A nanobody against a MarR-type domain from Bacillota

A phenylalanine stood out on the helical face of the target, an HTH marR-type domain-containing protein from Bacillota, because both CDR1 and CDR3 of the starting nanobody closed around it. Every structure and binding effect described here was computed, not measured. Residues are numbered sequentially along each chain, not by an antibody scheme.

The target sequence was: MRFRRLNWLNWNGTGPKPSDVRVLFCIKNHEGDHAMGMKLSEISQCLHVSPPTMTQLIKDLEEKGLVRRTVDHSDRRIIRIRLTAHGEKTVQQARETVAEAFQGLVDFLGEEKSRLFSSLLSEVVEFYTEHQTQLEREDH

The starting nanobody was: QVQLVESGGGLVRTGGSLRLSCAASGSIFLLYDFKWYRQAPGLQREWIATISFDGEITYASSVEGRFTGSRENEETVYLYLNNLEPEDTAVYYCEVLGLFLPRSYWGQGTQVTVSS

Modelled complex:
Amino acid sequence: MRFRRLNWLNWNGTGPKPSDVRVLFCIKNHEGDHAMGMKLSEISQCLHVSPPTMTQLIKDLEEKGLVRRTVDHSDRRIIRIRLTAHGEKTVQQARETVAEAFQGLVDFLGEEKSRLFSSLLSEVVEFYTEHQTQLEREDH
Amino acid sequence: QVQLVESGGGLVRTGGSLRLSCAASGSIFLLYDFKWYRQAPGLQREWIATISFDGEITYASSVEGRFTGSRENEETVYLYLNNLEPEDTAVYYCEVLGLFLPRSYWGQGTQVTVSS
């Protein structure tokens, strides 16, 4: 449910797919800590997508001109993924659209309810992050 | 209207410690990360830590083991700088970003100076 709302970003059939936007957000949000770009394995972990599926998604994004591959300076066997200028613009437009929608929700709920919602959602995320870690430990 | 304010910088001797803080205001912050950076004179800005909305904290290798991040609440994070060396002298910046923010936002920075 949480990202199904991104489908409306493609309302005229010419914009990026929701799956494209998810990948672009992941790369954009990690630019600081991955200045040379993200490895496929890191993006795969970020999105909880299998490596073969991630390889196909990246190939599709590269064909659309949204990302590019670069060779790691220290290890030429390592391929890193970065946003292109078009990819940067695409993610910025999607982010602005999502932020405007969220502001509309805040305007509807009012500040007090919105702050409570934000706080409660953060607690829910922390709970499920801890629960997911326990499941991974028990998965043999 | 979104504002980030860093504080806690100052002059400290080699081996000393400081606590930096970053406080965000002017919006309802939902599912957002804080990132710490530093910039020494004449150098490019260097990422040093990320404090994620889910509580995960990651560090650049240059500071791992010496710097510790923490989150006070949804709007305030800290960076504890320990065992400081003159090479740590820089302006320290925080950035806030997240899915529901229209862009990332930056503070004006706080100066950390480490003397011999």

That phenylalanine, target F102, met binder I28, L30 and F100. Elsewhere, binder K35 and W47 engaged a polar stretch of the target running from N29 to D33. Each design was compared with its parent sequence, the best one at the time.

The sequence containing S52R, D54F and L99R was predicted to bind more loosely. In CDR2, R52 gained a salt bridge to target D33 and F54 settled against target V125. In CDR3, L99 had rested on target F25 and V98, whereas R99 only grazed V98. CDR1 also shifted, losing its backbone hydrogen bond to target S118. A charge on a hydrophobic patch may have outweighed the gains, and nothing was kept.

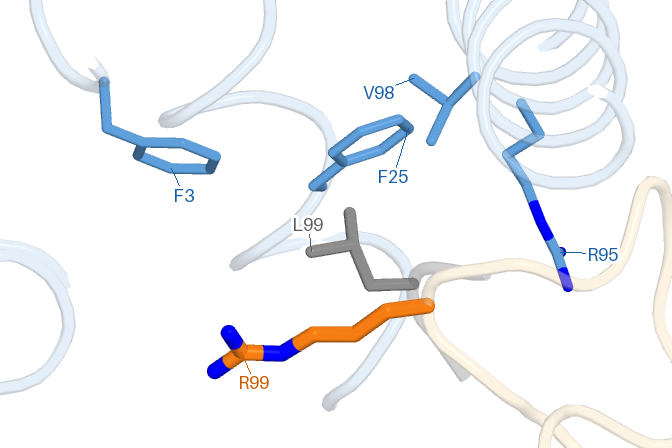
L99R is shown near target F25, R95 and V98, with the old side chain gray, the new one orange and target residues blue. In every panel, a dashed line is a polar contact in that particular model; the text goes by what most predictions agree on, which may be fewer bonds.

With T50K and L101W, the binder's modelled hold on the target was far weaker. T50 in CDR2 had only brushed target D33, and L101 in CDR3 had brushed target R95 and A99. Larger side chains may have crowded these spots, but the design could not be placed reliably, so the cause stayed open. Both changes were dropped.

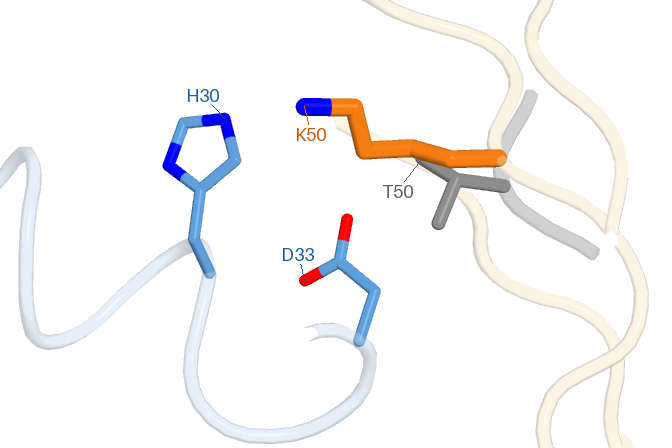
T50K is shown beside target H30 and D33.

The computed verdict on the CDR3 changes L99T and F100E was that binding worsened. T99 still met target F25 and E100 still met target F102, but both positions lost their packing against target V98. More polar side chains probably covered this nonpolar surface less well, and the parent sequence stood.

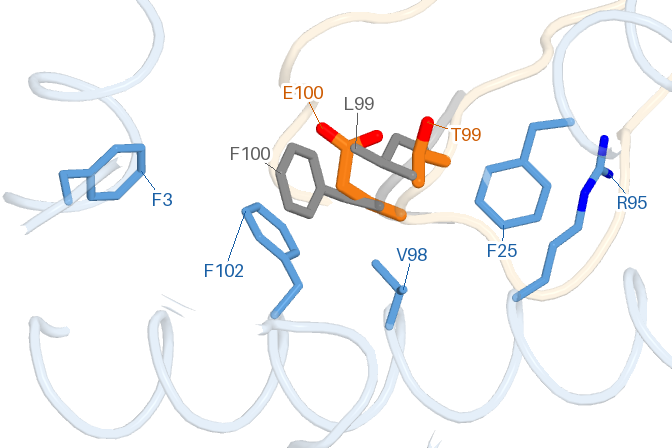
L99T and F100E are shown with target F25, V98 and F102.

Relative to the parent sequence, K35L with T58G made the predicted interaction far weaker. K35 in CDR1 had formed a salt bridge with target D33 and a hydrogen bond to the backbone of target N29, and leucine can do neither. T58 in CDR2 had no stable contact. The lost lysine was the likelier cause, although glycine could have loosened the fold. The design had no dependable pose and was discarded.

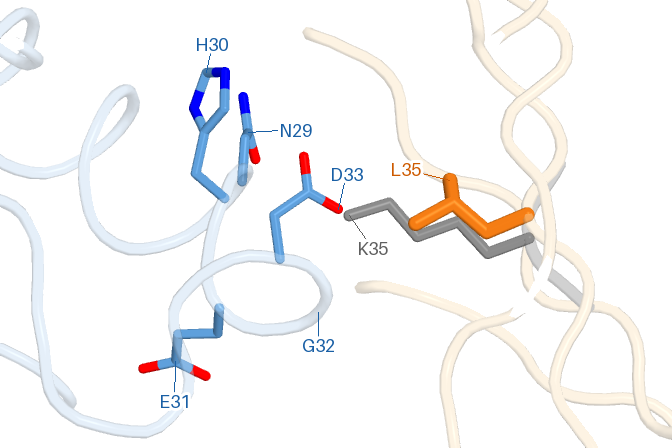
K35L is shown against the target stretch from N29 to D33.

Introducing S27M and T50N lowered predicted binding. S27 in CDR1 had been just within reach of target R115, as T50 was of target D33. Such marginal contacts did not explain the loss, and the new complex was too uncertain to interpret. The starting nanobody remained the parent sequence.

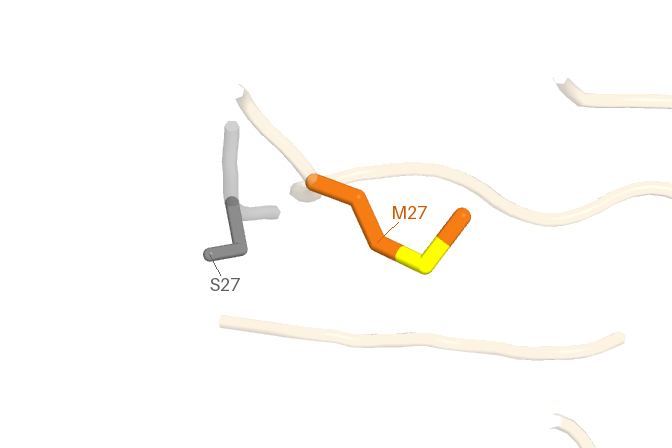
S27M is shown with no target residue close enough to draw.

For the design with T50H and E56R, both in CDR2, predicted affinity improved. Where threonine had hardly reached, H50 lay against target H30 and D33 and hydrogen-bonded to D33, as suits a ring that offers both a flat surface and a donor. R56 lightly touched target Q45 and T129, whereas E56 had no steady partner. Binder W47 gained a hydrogen bond to target D33, and the L101 backbone another to target R95, while binder Y37 left target G32. The contacts pointed toward the histidine, but the changes were not tested apart, and both were carried forward.

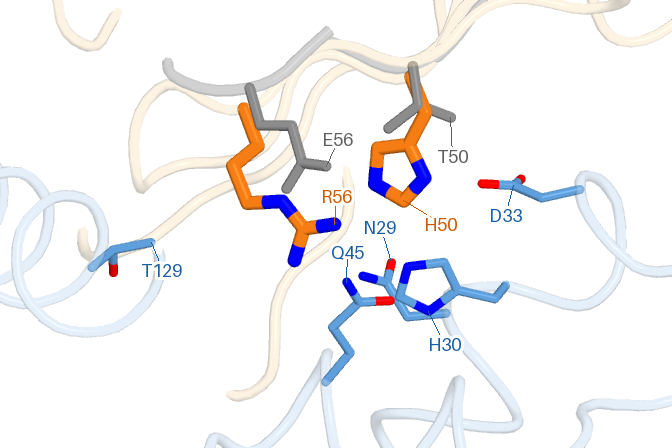
T50H and E56R are shown with target H30, D33, Q45 and T129.

The sequence containing R103M and S104K bound far more loosely in the prediction and was set aside. Both original CDR3 residues had only skimmed target R95. A lysine at 104 might have been repelled by that arginine, or R103 might have supported the loop, but without a trustworthy pose these remained guesses.

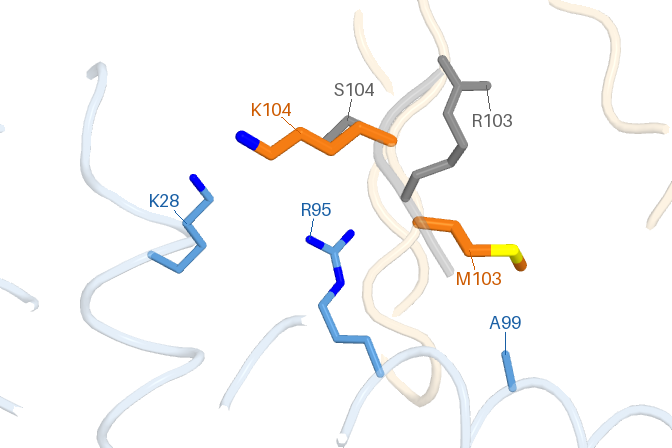
R103M and S104K are laid onto the parent's pose near target K28, R95 and A99.

With S52R, L99Y and P102E, the modelled hold on the target was about the same. R52 gained a hydrogen bond to target H30, where serine had made no contact, and Y99 took over leucine's packing against target F25. E102 kept the backbone hydrogen bond to target Q92 and leaned on target E96 instead of A99. The new contacts brought no clear benefit, so the parent sequence stayed.

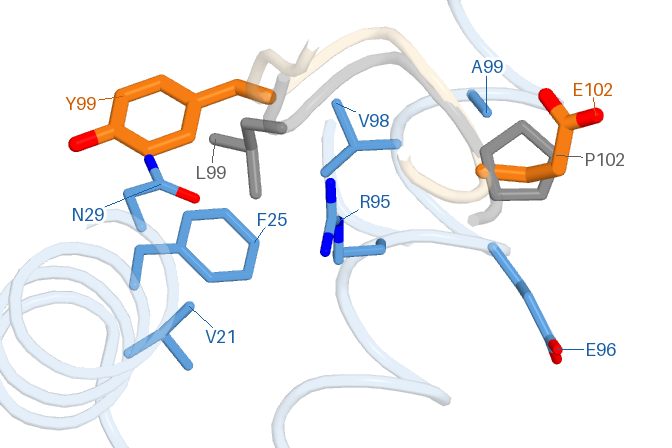
L99Y and P102E are shown with target F25, R95, E96 and A99.

For S52R and L99Y alone, the verdict was steady predicted binding. R52 again bonded to target H30 and Y99 again met target F25, while the backbone of binder L101 lost its bond to target R95. Set beside the previous design, this suggested that P102E mattered little in this background. Neither change was adopted here.

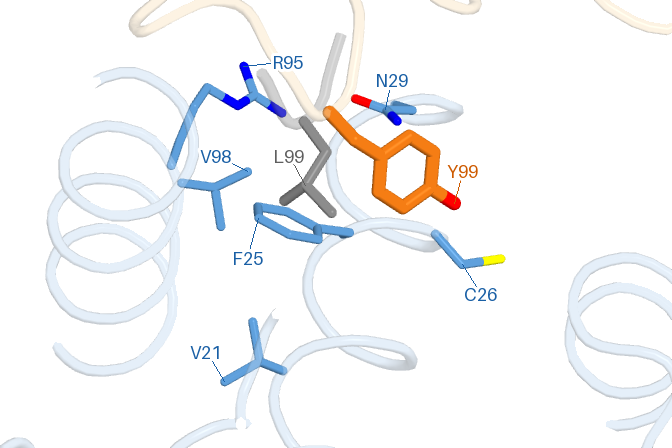
L99Y is shown among target F25, C26, N29 and V98.

Compared with the parent sequence, K35R and T58I made the computed interaction far weaker. I58 merely brushed target D33, as threonine had. R35 kept the hydrogen bond to the target N29 backbone but lost the salt bridge to D33. Binder W47 and H50 lost their hydrogen bonds to D33 too, and H50 came away from target H30. The network apparently depended on lysine's shape as well as its charge, and the design was dropped.

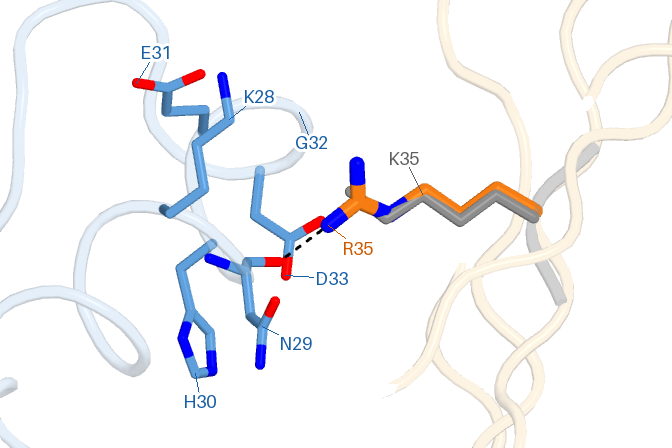
K35R is shown beside target N29, H30 and D33.

Introducing L31I, L99M and P102L sharply lowered predicted binding. In the parent, L31 had rested on target L121, L99 on target F25, and P102 on target A99, with a backbone bond to target Q92. All the replacements were hydrophobic, so shape or loop conformation was a likelier problem than polarity, but no reliable pose emerged to show which change mattered. None was kept.

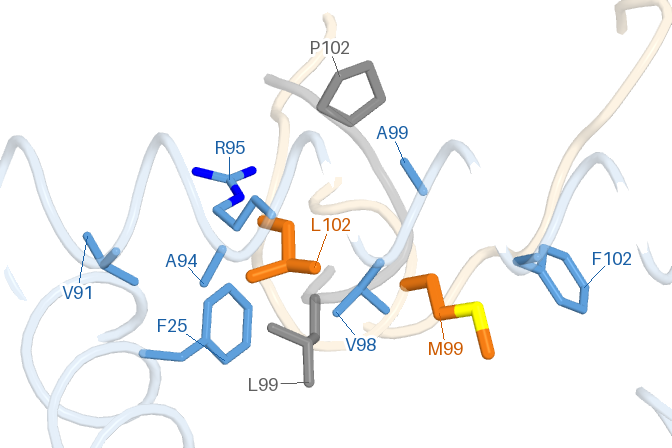
P102L and L99M are laid onto the parent's pose near target F25, V98 and A99.

For the design with L30G, H50T and L99I, expected affinity declined. L30 had nestled among target F102, F117, S118 and L121, whereas G30 offered only a backbone hydrogen bond to S118. T50 gave up histidine's grip on target H30 and D33, and I99 left target F25, just grazing V98. Binder I28 also slipped off target F102 and S114. The losses were too widespread to assign to one change, and the parent sequence stood.

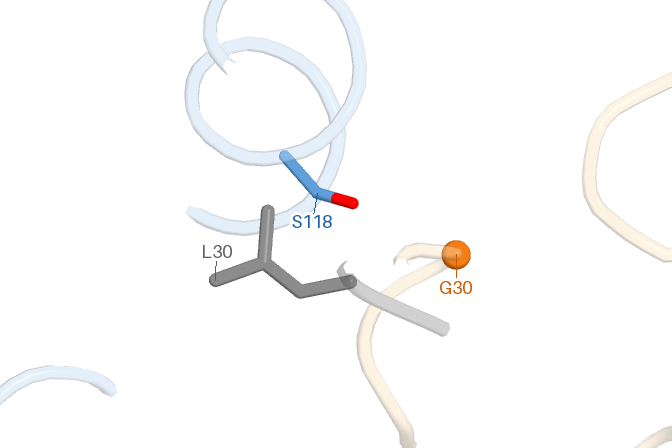
L30G is shown near target S118, with the old binder laid onto the new pose.

The sequence containing L30A and L99I was predicted to bind about as tightly as its parent. A30 scarcely reached target S118 and L121, I99 held on to target F25, and binder L101 lost its backbone bond to target R95. Leucine's extensive packing at 30 thus seemed dispensable, which suggested that the previous loss came from the glycine, the removal of H50, or both. The parent sequence was retained.

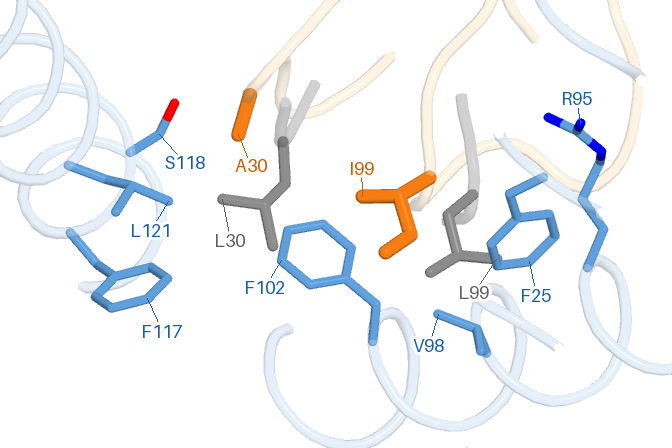
L30A and L99I are shown with target F25, F102, S118 and L121.

With I28V, L99Y and P102E, the binder's predicted hold was stronger. V28 in CDR1 touched the same target residues as isoleucine, namely F102, V106, S114 and R115, and neighboring S27 gained a backbone hydrogen bond to R115. Y99 sat on target F25 and E102 on target E96, while the bond from L101 to target R95 was lost. The CDR3 pair had been neutral alongside S52R, so the smaller valine may have helped by letting CDR1 settle closer, though it was never tested alone. All three changes entered the parent sequence.

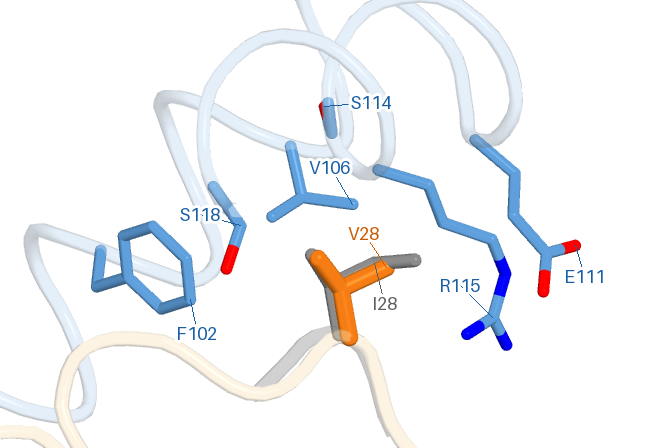
I28V is shown among target F102, V106, S114 and R115.

The computed verdict on Y32P and S52R was improved binding, and both were kept. Neither tyrosine nor proline at CDR1 position 32 made a steady contact, and R52 added only a light touch on target H30. The gains lay elsewhere: binder R56 bonded to the target C46 backbone and lay against target T129, and framework R71 formed a salt bridge with target E126, although binder E102 left target E96. The changed residues' own contacts did not explain the result, which may have reflected a reseating of the nanobody.

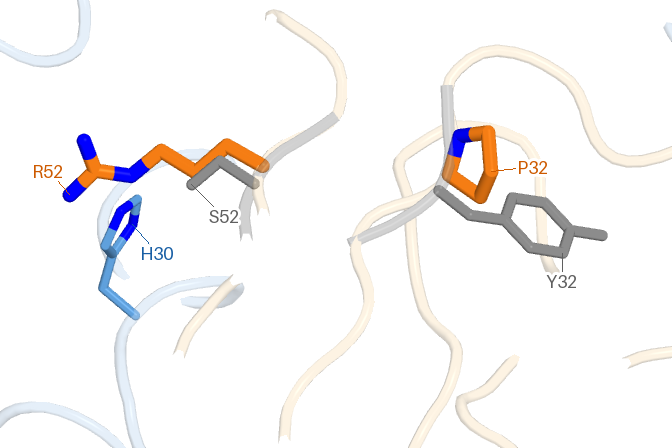
S52R and Y32P are shown with target H30.

Relative to this parent sequence, L30I and L31D made the predicted interaction far weaker and were rejected. The leucines had together covered target F102, F117, S118 and L121. The design could not be positioned with confidence, but a carboxylate beside L121 would plausibly be costly, and isoleucine's branching might also have disturbed the loop.

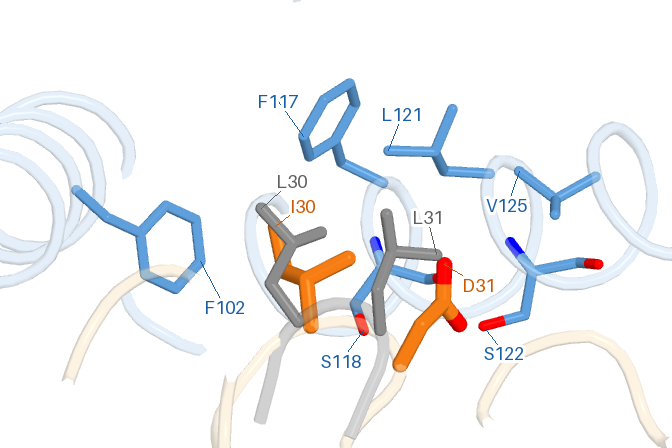
L30I and L31D are laid onto the parent's pose near target F102, F117, S118 and L121.

The best design overall carried I28V, Y32P, T50H, S52R, E56R, L99Y and P102E. It was predicted to bind far better than the start, with a confidently modelled interface.

Its sequence was: QVQLVESGGGLVRTGGSLRLSCAASGSVFLLPDFKWYRQAPGLQREWIAHIRFDGRITYASSVEGRFTGSRENEETVYLYLNNLEPEDTAVYYCEVLGYFLERSYWGQGTQVTVSS

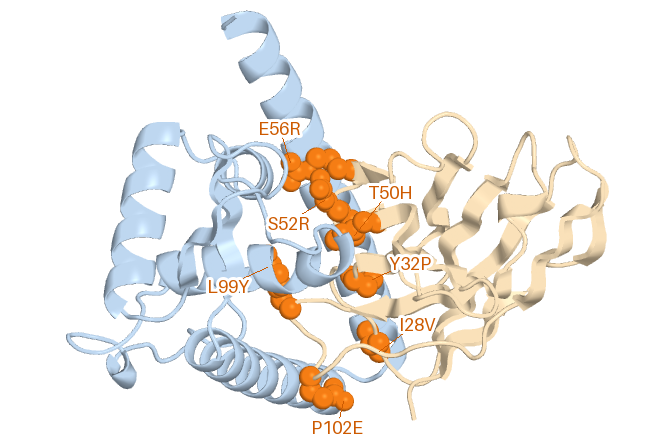
The whole final complex is shown with the target pale blue, the binder pale orange and the side chains that differ from the start as orange spheres.

The predictions favored a binder that paired a precise polar network with broad hydrophobic cover. Around target N29 to D33, that meant lysine at binder position 35, tryptophan at 47 and histidine at 50. Against target F102 and its neighbors, it meant a compact valine at 28, leucines at 30 and 31 and phenylalanine at 100, although alanine was tolerated at 30. Target F25 accepted leucine, isoleucine or tyrosine at binder position 99. At the polar margins, the favored design used R56 against the target Q45 and C46 backbone, and R71 and E75 for salt bridges to target E126 and R115. Since changes always came in groups, the things to avoid were inferences: replacing K35, even with arginine, putting charge at 31, 99 or 100, placing glycine at 30, and assuming that lightly contacting residues such as L101, R103 and S104 were free to vary.